User: A loop proline sits among hydrophobic side chains and lysines on the surface of bacterial 6-carboxy-5,6,7,8-tetrahydropterin synthase. What does this site want from a nanobody?

Target: MILVRKYSFQAARKLTKIAPDHICANLHGHTFHITIRIEGPINKKNDFVMDFYDIDKIFNKSVFNLLDHKYLNDIKGLESPTTENLAKWIWNKLVKKLPILKEVNVFENDVYGCVYKGD

Starting nanobody: EVQLVESGGGLVQPGGSLRLSCTASGMSYKYWAMGWYRQAPGNQRELAATILFADQTRYADSVKGRFTISRDKNTVYLQMNSLKPEDTAVYYCHLLEITDDPDDLDYWGQGTQVTVSS

The two are predicted to dock like this:
């Protein structure tokens, strides 16, 4: 059984390893749309794979509260805050606390995003 | 104060079995992960198995189907079956307490030697 939980946060960033005249080289704000996928058996005691309340507590503490309304470039590990690096950073913040985590999706708009499955 | 009491381990022939246990006391947080990391000589410490407070589990690919992690209250067990010489390592009990603060709390046991030798 796969659980899917969606989150969003707002943050500012600039991309530092691109041409200086690229629009993303300037400071800009984004709404980042995060989807996590968690896969496991249904627990016979409560008929959950995992309680969404517990998932939300872990995500908010480990990811949302660290990123929301922040300048990403000042966060350790996000000095180059591409979509790819953000997905990896989120995975690394969650995987020890959510052992059934299978996938992290990061979308910056309706057009494109990044999917990271670890390693 | 948190204390981890480890037991189990030893010398076993290839194909044999061992069971490790680890009991945590003095925990202050309801969200936690507990399990074993292992370290062979010359290698980095790596995850073997972990269990979350709500009984979700994760295994290293190298031990899937052979190792089973389980829990009874604050005691966690690692059943190691079909042991291979490559499983020879020091197995460290690990507790991660997921706090209300930005930083979590990691606790490590003293380690238990597991030797698989013909």
């Amino acid at each position: 059984m796969i659980l899917v939980r969606k989150y969003s946060f707002q943050a500012a960033r600039k991309l530092t390893k691109i041409a200086p005249d690229h629009i993303c080289a300037n400071l800009h704000g984004h709404t980042f749309h995060i989807t996590i996928r968690i896969e496991g058996p249904i627990n016979k005691k409560n008929d959950f794979v995992m309680d969404f309340y517990d998932i939300d507590k872990i995500f908010n503490k480990s990811v949302f509260n660290l990123l929301d309304h922040k300048y990403l470039n000042d966060i350790k590990g996000l000095e180059s805050p591409t979509t790819e690096n953000l997905a990896k950073w989120i995975w690394n913040k969650l995987v020890k606390k959510l052992p059934i985590l299978k996938e992290v999706n990061v979308f910056e708009n309706d057009v494109y995003g990044c999917v990271y499955k670890g390693d | 104060e948190v204390q981890l009491v480890e037991s189990g381990g030893g010398l076993v022939q290839p194909g044999g079995s061992l069971r490790l246990s680890c009991t945590a006391s003095g925990m202050s947080y309801k969200y936690w992960a507990m399990g074993w990391y292992r370290q062979a000589p010359g290698n980095q410490r790596e995850l073997a198995a972990t269990i979350l407070f709500a009984d979700q589990t994760r295994y290293a690919d190298s031990v899937k189907g052979r190792f089973t992690i389980s829990r009874d209250k604050n005691t966690v067990y690692l059943q190691m079956n079909s042991l291979k010489p490559e499983d020879t390592a020091v197995y460290y009990c690990h507790l991660l307490e997921i706090t209300d603060d930005p930083d979590d709390l990691d606790y490590w046991g003293q380690g238990t030697q597991v030797t698989v030798s013909s």

Advisor: Each round compares a variant with the parent sequence, the best design so far. All structures and binding changes come from a model's predictions, not from measurements. Numbering is sequential along each chain, not an antibody scheme.

User: Binder A33, in CDR1, only grazes target K96. Does A33→V improve binding?

Advisor: Yes, a predicted improvement, and it is carried forward. Valine rests against target K97 and P99, the loop proline, while binder F53 gains contact with target M50 and I58. The slightly larger side chain probably fills a gap.

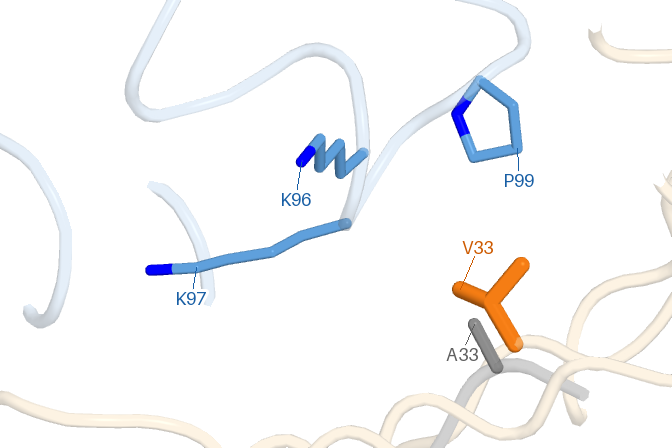
A33→V, with the old side chain gray, the new one orange, and target K96, K97 and P99 blue. Each close-up shows one of several predicted models, with close polar atoms joined by dashes; a bond that most other predictions lack is treated as absent in the text.

User: Binder Q56, in CDR2, hydrogen-bonds to target V49's backbone and touches target M50 and I100. Binder D104, in CDR3, forms salt bridges with target K61 and K97. Judge Q56→S/D104→G: does binding drop?

Advisor: Yes, predicted binding drops sharply, and the nanobody cannot be placed reliably. Lost salt bridges could explain it, but this round cannot separate the edits.

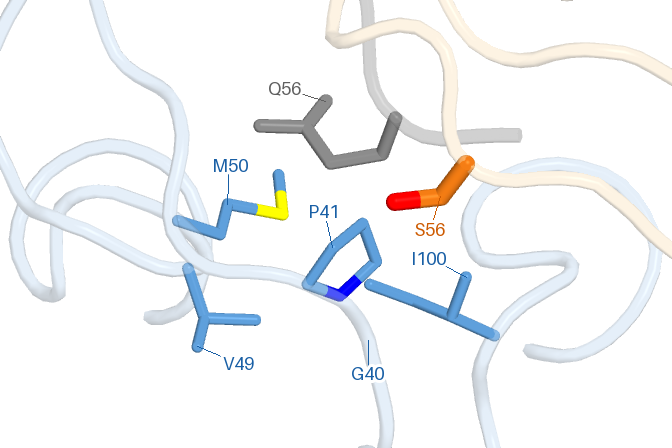
Q56→S beside target V49, M50 and I100.

User: Binder L52, in CDR2, lies against target M50 and P99. Is L52→Y likely to strengthen binding?

Advisor: No, it is predicted to weaken it. Tyrosine meets target K97, L98 and P99 but leaves M50, and binder V33 loses target P99. Binder R58's backbone hydrogen-bond partner shifts from target P99 to V95. Accommodating the polar hydroxyl may disturb this hydrophobic patch.

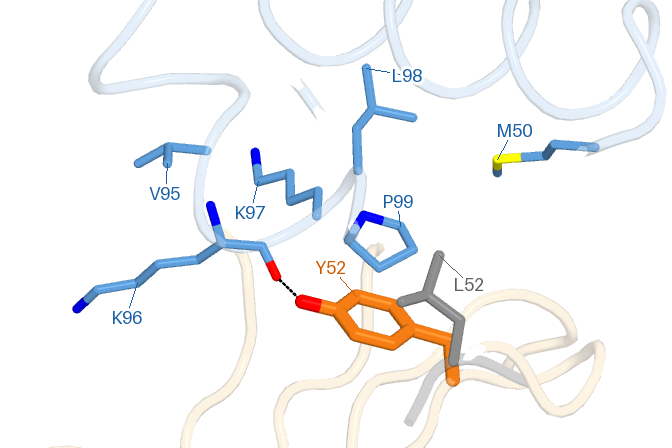
L52→Y with target M50, K97, L98 and P99.

User: Binder Y31, in CDR1, hydrogen-bonds to target D54 and leans on D54 and K57. In CDR3, binder D101's backbone bonds to target K61. Is Y31→N/D101→E an improvement?

Advisor: No, a large predicted regression. Both hydrogen bonds survive, and CDR3 adds polar contacts with target K57 and K61, but the tyrosine's packing disappears and binder F53 loses target I58. The missing ring may matter most, though neither edit is isolated.

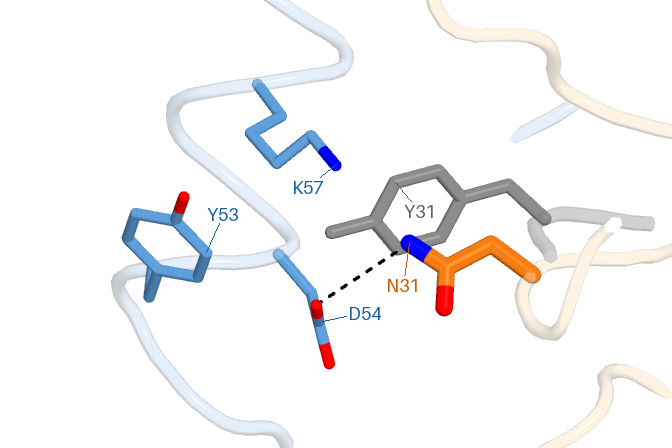
Y31→N near target Y53, D54 and K57.

User: Binder R58, in CDR2, touches target P99 and hydrogen-bonds to the target backbone at P99 and L101, but sits near the like charge of target K102. Does binding drop with R58→F?

Advisor: Yes, it drops steeply in the prediction, leaving no trustworthy pose. Phenylalanine cannot make those hydrogen bonds, which probably outweighs any relief from repulsion.

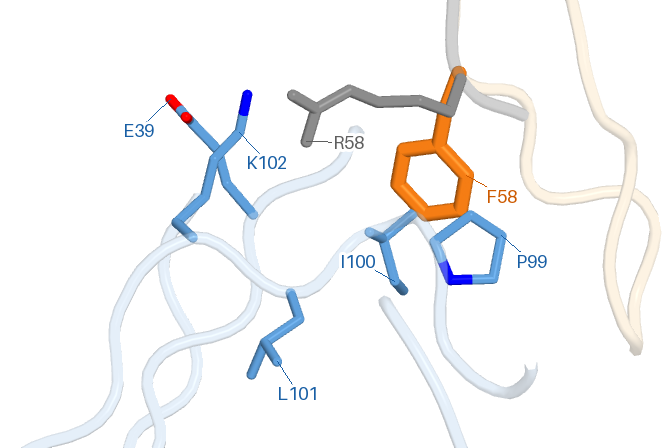
R58→F, laid onto the parent's pose, with target P99, L101 and K102.

User: Is D104→F, replacing the binder aspartate that pairs with target K61 and K97, likely to strengthen binding?

Advisor: No, it is expected to weaken it greatly, and no dependable complex emerges. The two lysines seem to need a negative partner, which a neutral ring cannot supply.

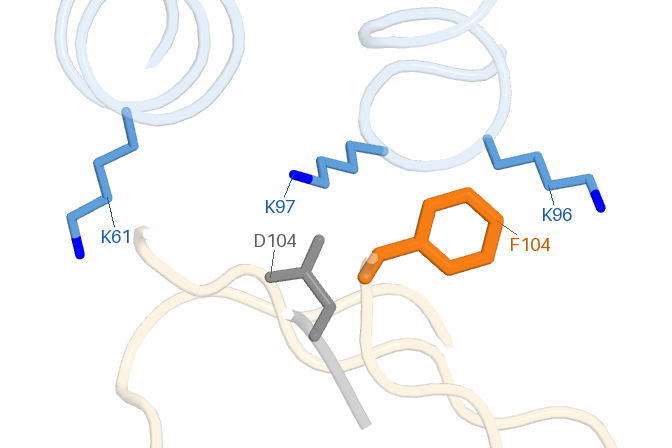
D104→F with target K61, K96 and K97.

User: In CDR2, binder F53 nestles against target M50, D54 and I58, while binder T57 just brushes target I100. Does F53→L/T57→R improve binding?

Advisor: No, a severe predicted regression, with the pose left uncertain. Leucine may underfill the ring's space, or arginine may be unwelcome at a lysine-rich site. Either or both could be responsible.

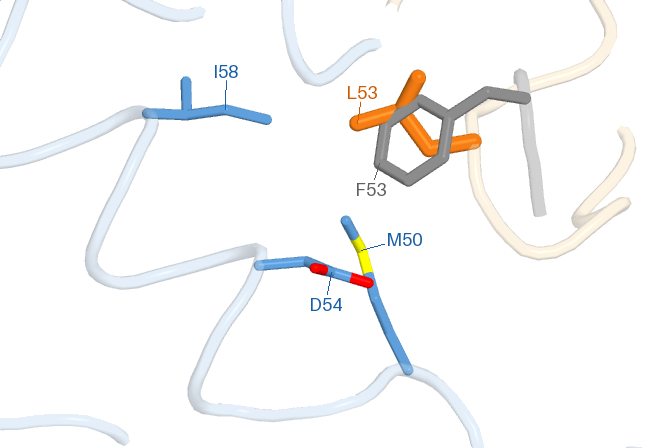
F53→L, overlaid on the parent's pose, with target M50, D54 and I58.

User: Judge Y31→W, enlarging the binder ring that meets target D54 and K57: does binding drop?

Advisor: Yes, modelled binding drops. Tryptophan keeps those contacts and adds target Y53, and binder D100 pairs with target K57. However, binder V33 loses target P99, and binder F53 loses target M50 and I58. The bulkier ring seems to gain local contact at its neighbors' expense.

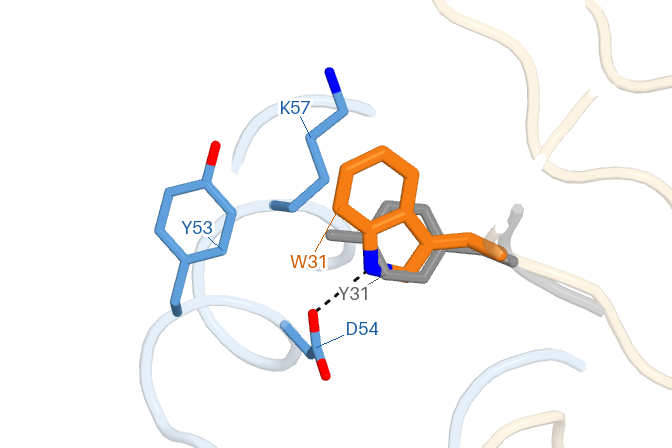
Y31→W beside target Y53, D54 and K57.

User: Q56→G removes the binder side chain that reaches target V49, M50 and I100. Is it likely to strengthen binding?

Advisor: No, it is predicted to be neutral, so the parent sequence stays. Glycine only skims target I100, suggesting that glutamine's contacts are dispensable. That points toward D104→G as the trouble in the earlier pair, although serine itself is not tested alone.

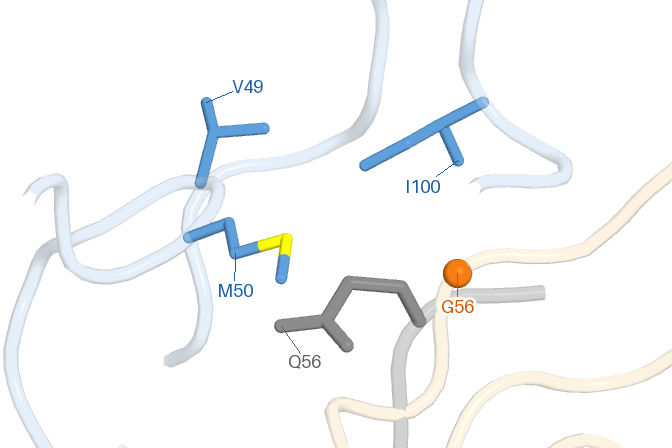
Q56→G with target V49, M50 and I100.

User: Binder V33 sits against target K97 and P99. Does V33→Y represent an improvement?

Advisor: No, a large computed regression, without a reliable pose. A space that suits valine is probably too tight for tyrosine.

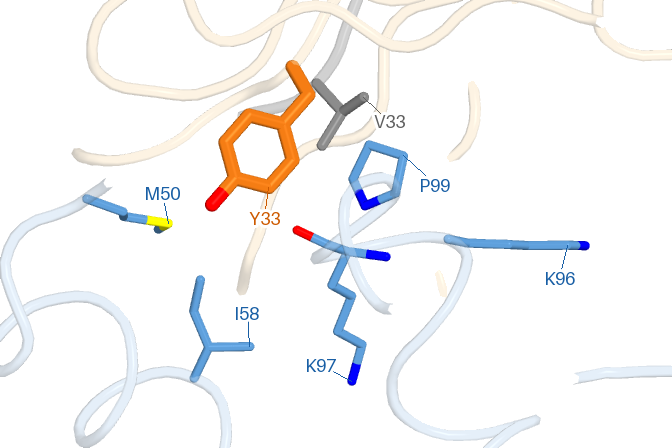
V33→Y, placed on the parent's pose, with target K96, K97 and P99.

User: Judge L52→I, at the binder position touching target M50 and P99: does binding drop?

Advisor: No, predicted binding climbs, and I52 joins V33 in the parent sequence. Isoleucine touches the same two residues, so the contacts alone do not explain the gain.

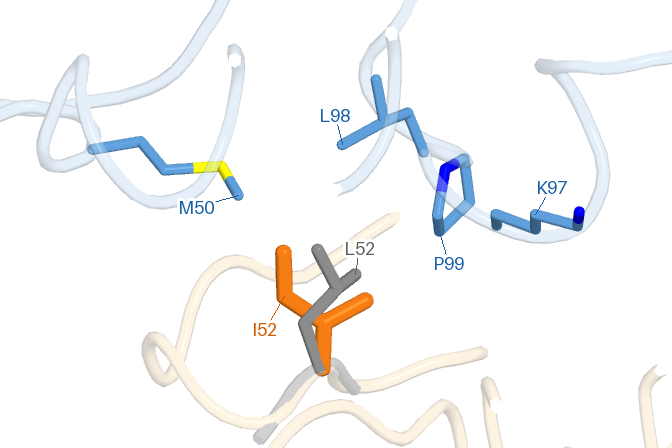
L52→I near target M50, L98 and P99.

User: V33→E puts an acid where the binder's valine meets target K97 and P99. Is it likely to strengthen binding?

Advisor: No, modelled binding is far weaker. Glutamate touches target K96 instead, forming no salt bridge. Binder I52, Q56 and L96 lose contacts with target M50, P41 and K96, respectively. Despite the nearby lysines, this spot seems to suit a compact, nonpolar group.

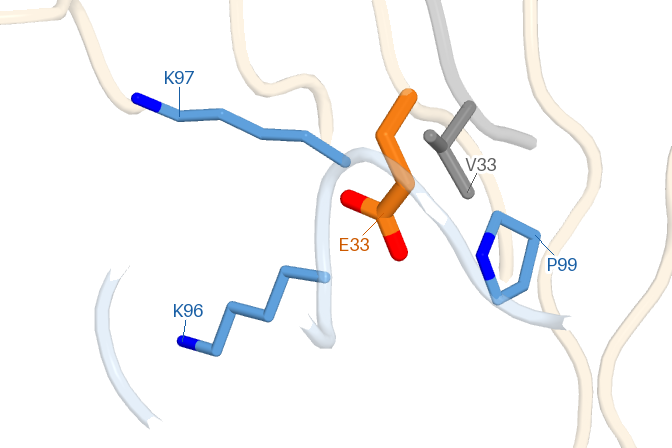
V33→E with target K96, K97 and P99.

User: Binder T99 and D101, in CDR3, both hydrogen-bond through their backbones to target K61. Does T99→P/D101→G improve binding?

Advisor: No; predicted binding is neither better nor worse. Both bonds persist, plausibly because they need no particular side chain. Binder I98 trades target I58 for K61, and binder D104 adds packing against target K97.

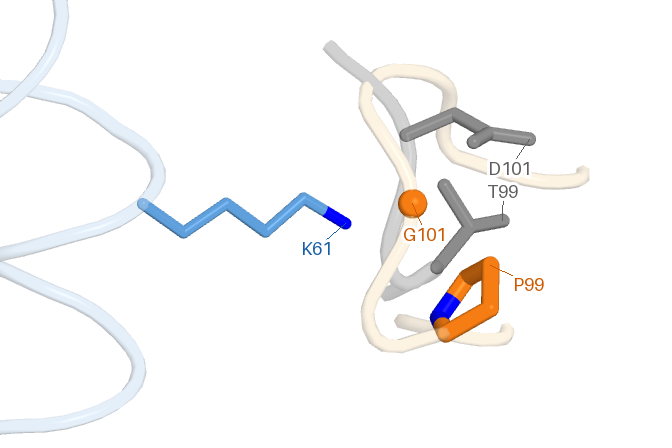
T99→P/D101→G beside target K61.

User: Judge D101→G alone, where the binder backbone bonds to target K61: does binding drop?

Advisor: No, it holds steady in the prediction. Glycine keeps the bond, so this aspartate's side chain appears to add little.

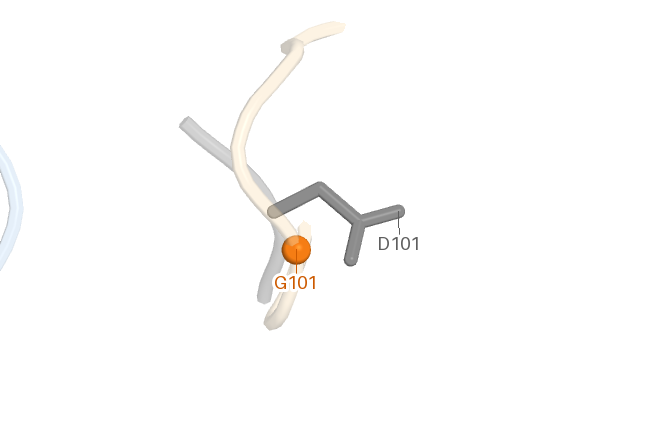
D101→G, with no target residue close enough to draw.

User: Binder S28, in CDR1, has no lasting target contact, while binder D101 has that backbone bond. Is S28→T/D101→G likely to strengthen binding?

Advisor: No, the prediction is neutral. Threonine also finds no steady partner and glycine retains the bond, which probably explains why little changes.

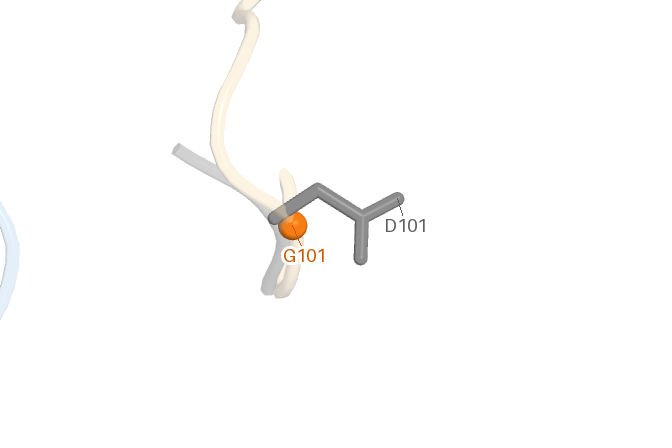
D101→G in the paired variant, with no target residue near enough to show.

User: Does T99→P alone, at the binder's other backbone link to target K61, improve binding?

Advisor: No; computed binding is about the same. The link remains, and binder I98 again swaps target I58 for K61 while binder D104 settles against target K97, apparently an even trade. None of these neutral edits is kept.

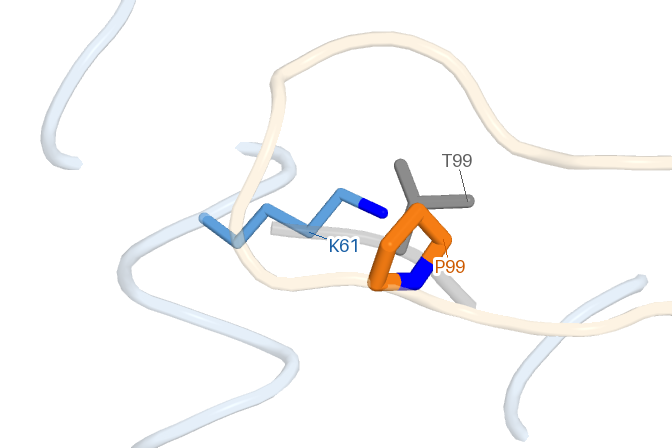
T99→P next to target K61.

User: Binder S28 lacks a steady contact, and binder I52 touches target M50 and P99. Judge S28→T/I52→F: does binding drop?

Advisor: No, predicted binding climbs, and both edits are kept. Phenylalanine spans target M50, L98, P99 and I100, while binder A54 gains target M50 and binder Q56 leans on target P41. Binder T28 still has no steady partner and is part of an earlier neutral pair, so the ring is the likelier cause, though it is not isolated. Unlike tyrosine, it brings no hydroxyl to this patch.

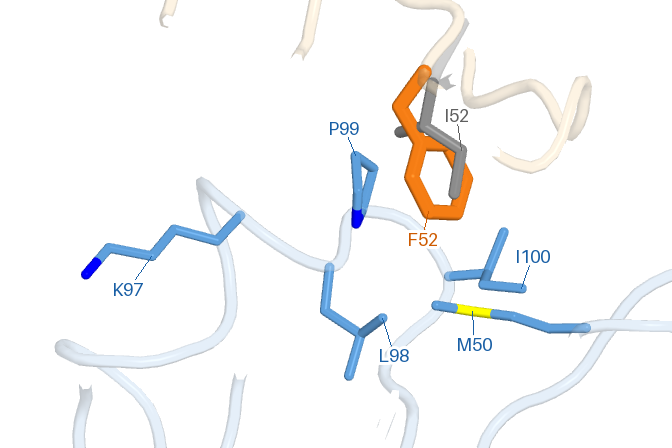
I52→F with target M50, L98, P99 and I100.

User: Which design is best overall?

Advisor: The one carrying S28→T/A33→V/L52→F, which is predicted to bind far better than the start, with a confidently modelled interface.

Its sequence: EVQLVESGGGLVQPGGSLRLSCTASGMTYKYWVMGWYRQAPGNQRELAATIFFADQTRYADSVKGRFTISRDKNTVYLQMNSLKPEDTAVYYCHLLEITDDPDDLDYWGQGTQVTVSS

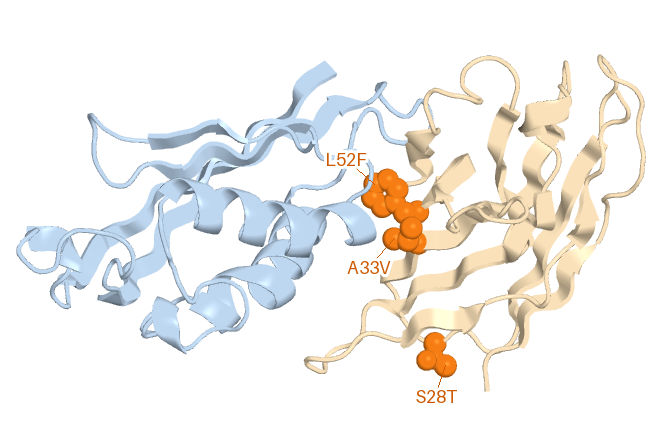
The whole complex, with the target pale blue, the binder pale orange, and side chains that differ from the start as orange spheres.

User: So what does this target want from a binder?

Advisor: The predictions favor hydrophobic cover around target M50 and P99: a compact valine at binder position 33, and phenylalanine, or else isoleucine, at 52. Around that core, they favor an acid at binder 104 to pair with target K61 and K97, and arginine at binder 58 beside the proline loop. Against the helix bearing target D54, they favor binder Y31 and probably F53, though the evidence for F53 comes from a paired edit.

Binder positions 28, 56, 99 and 101 each tolerate some change, so a visible contact does not always mean an important side chain. The predictions disfavor a large ring or an acid at binder 33, tyrosine at 52, tryptophan at 31, and phenylalanine in place of the charged residues at 58 and 104.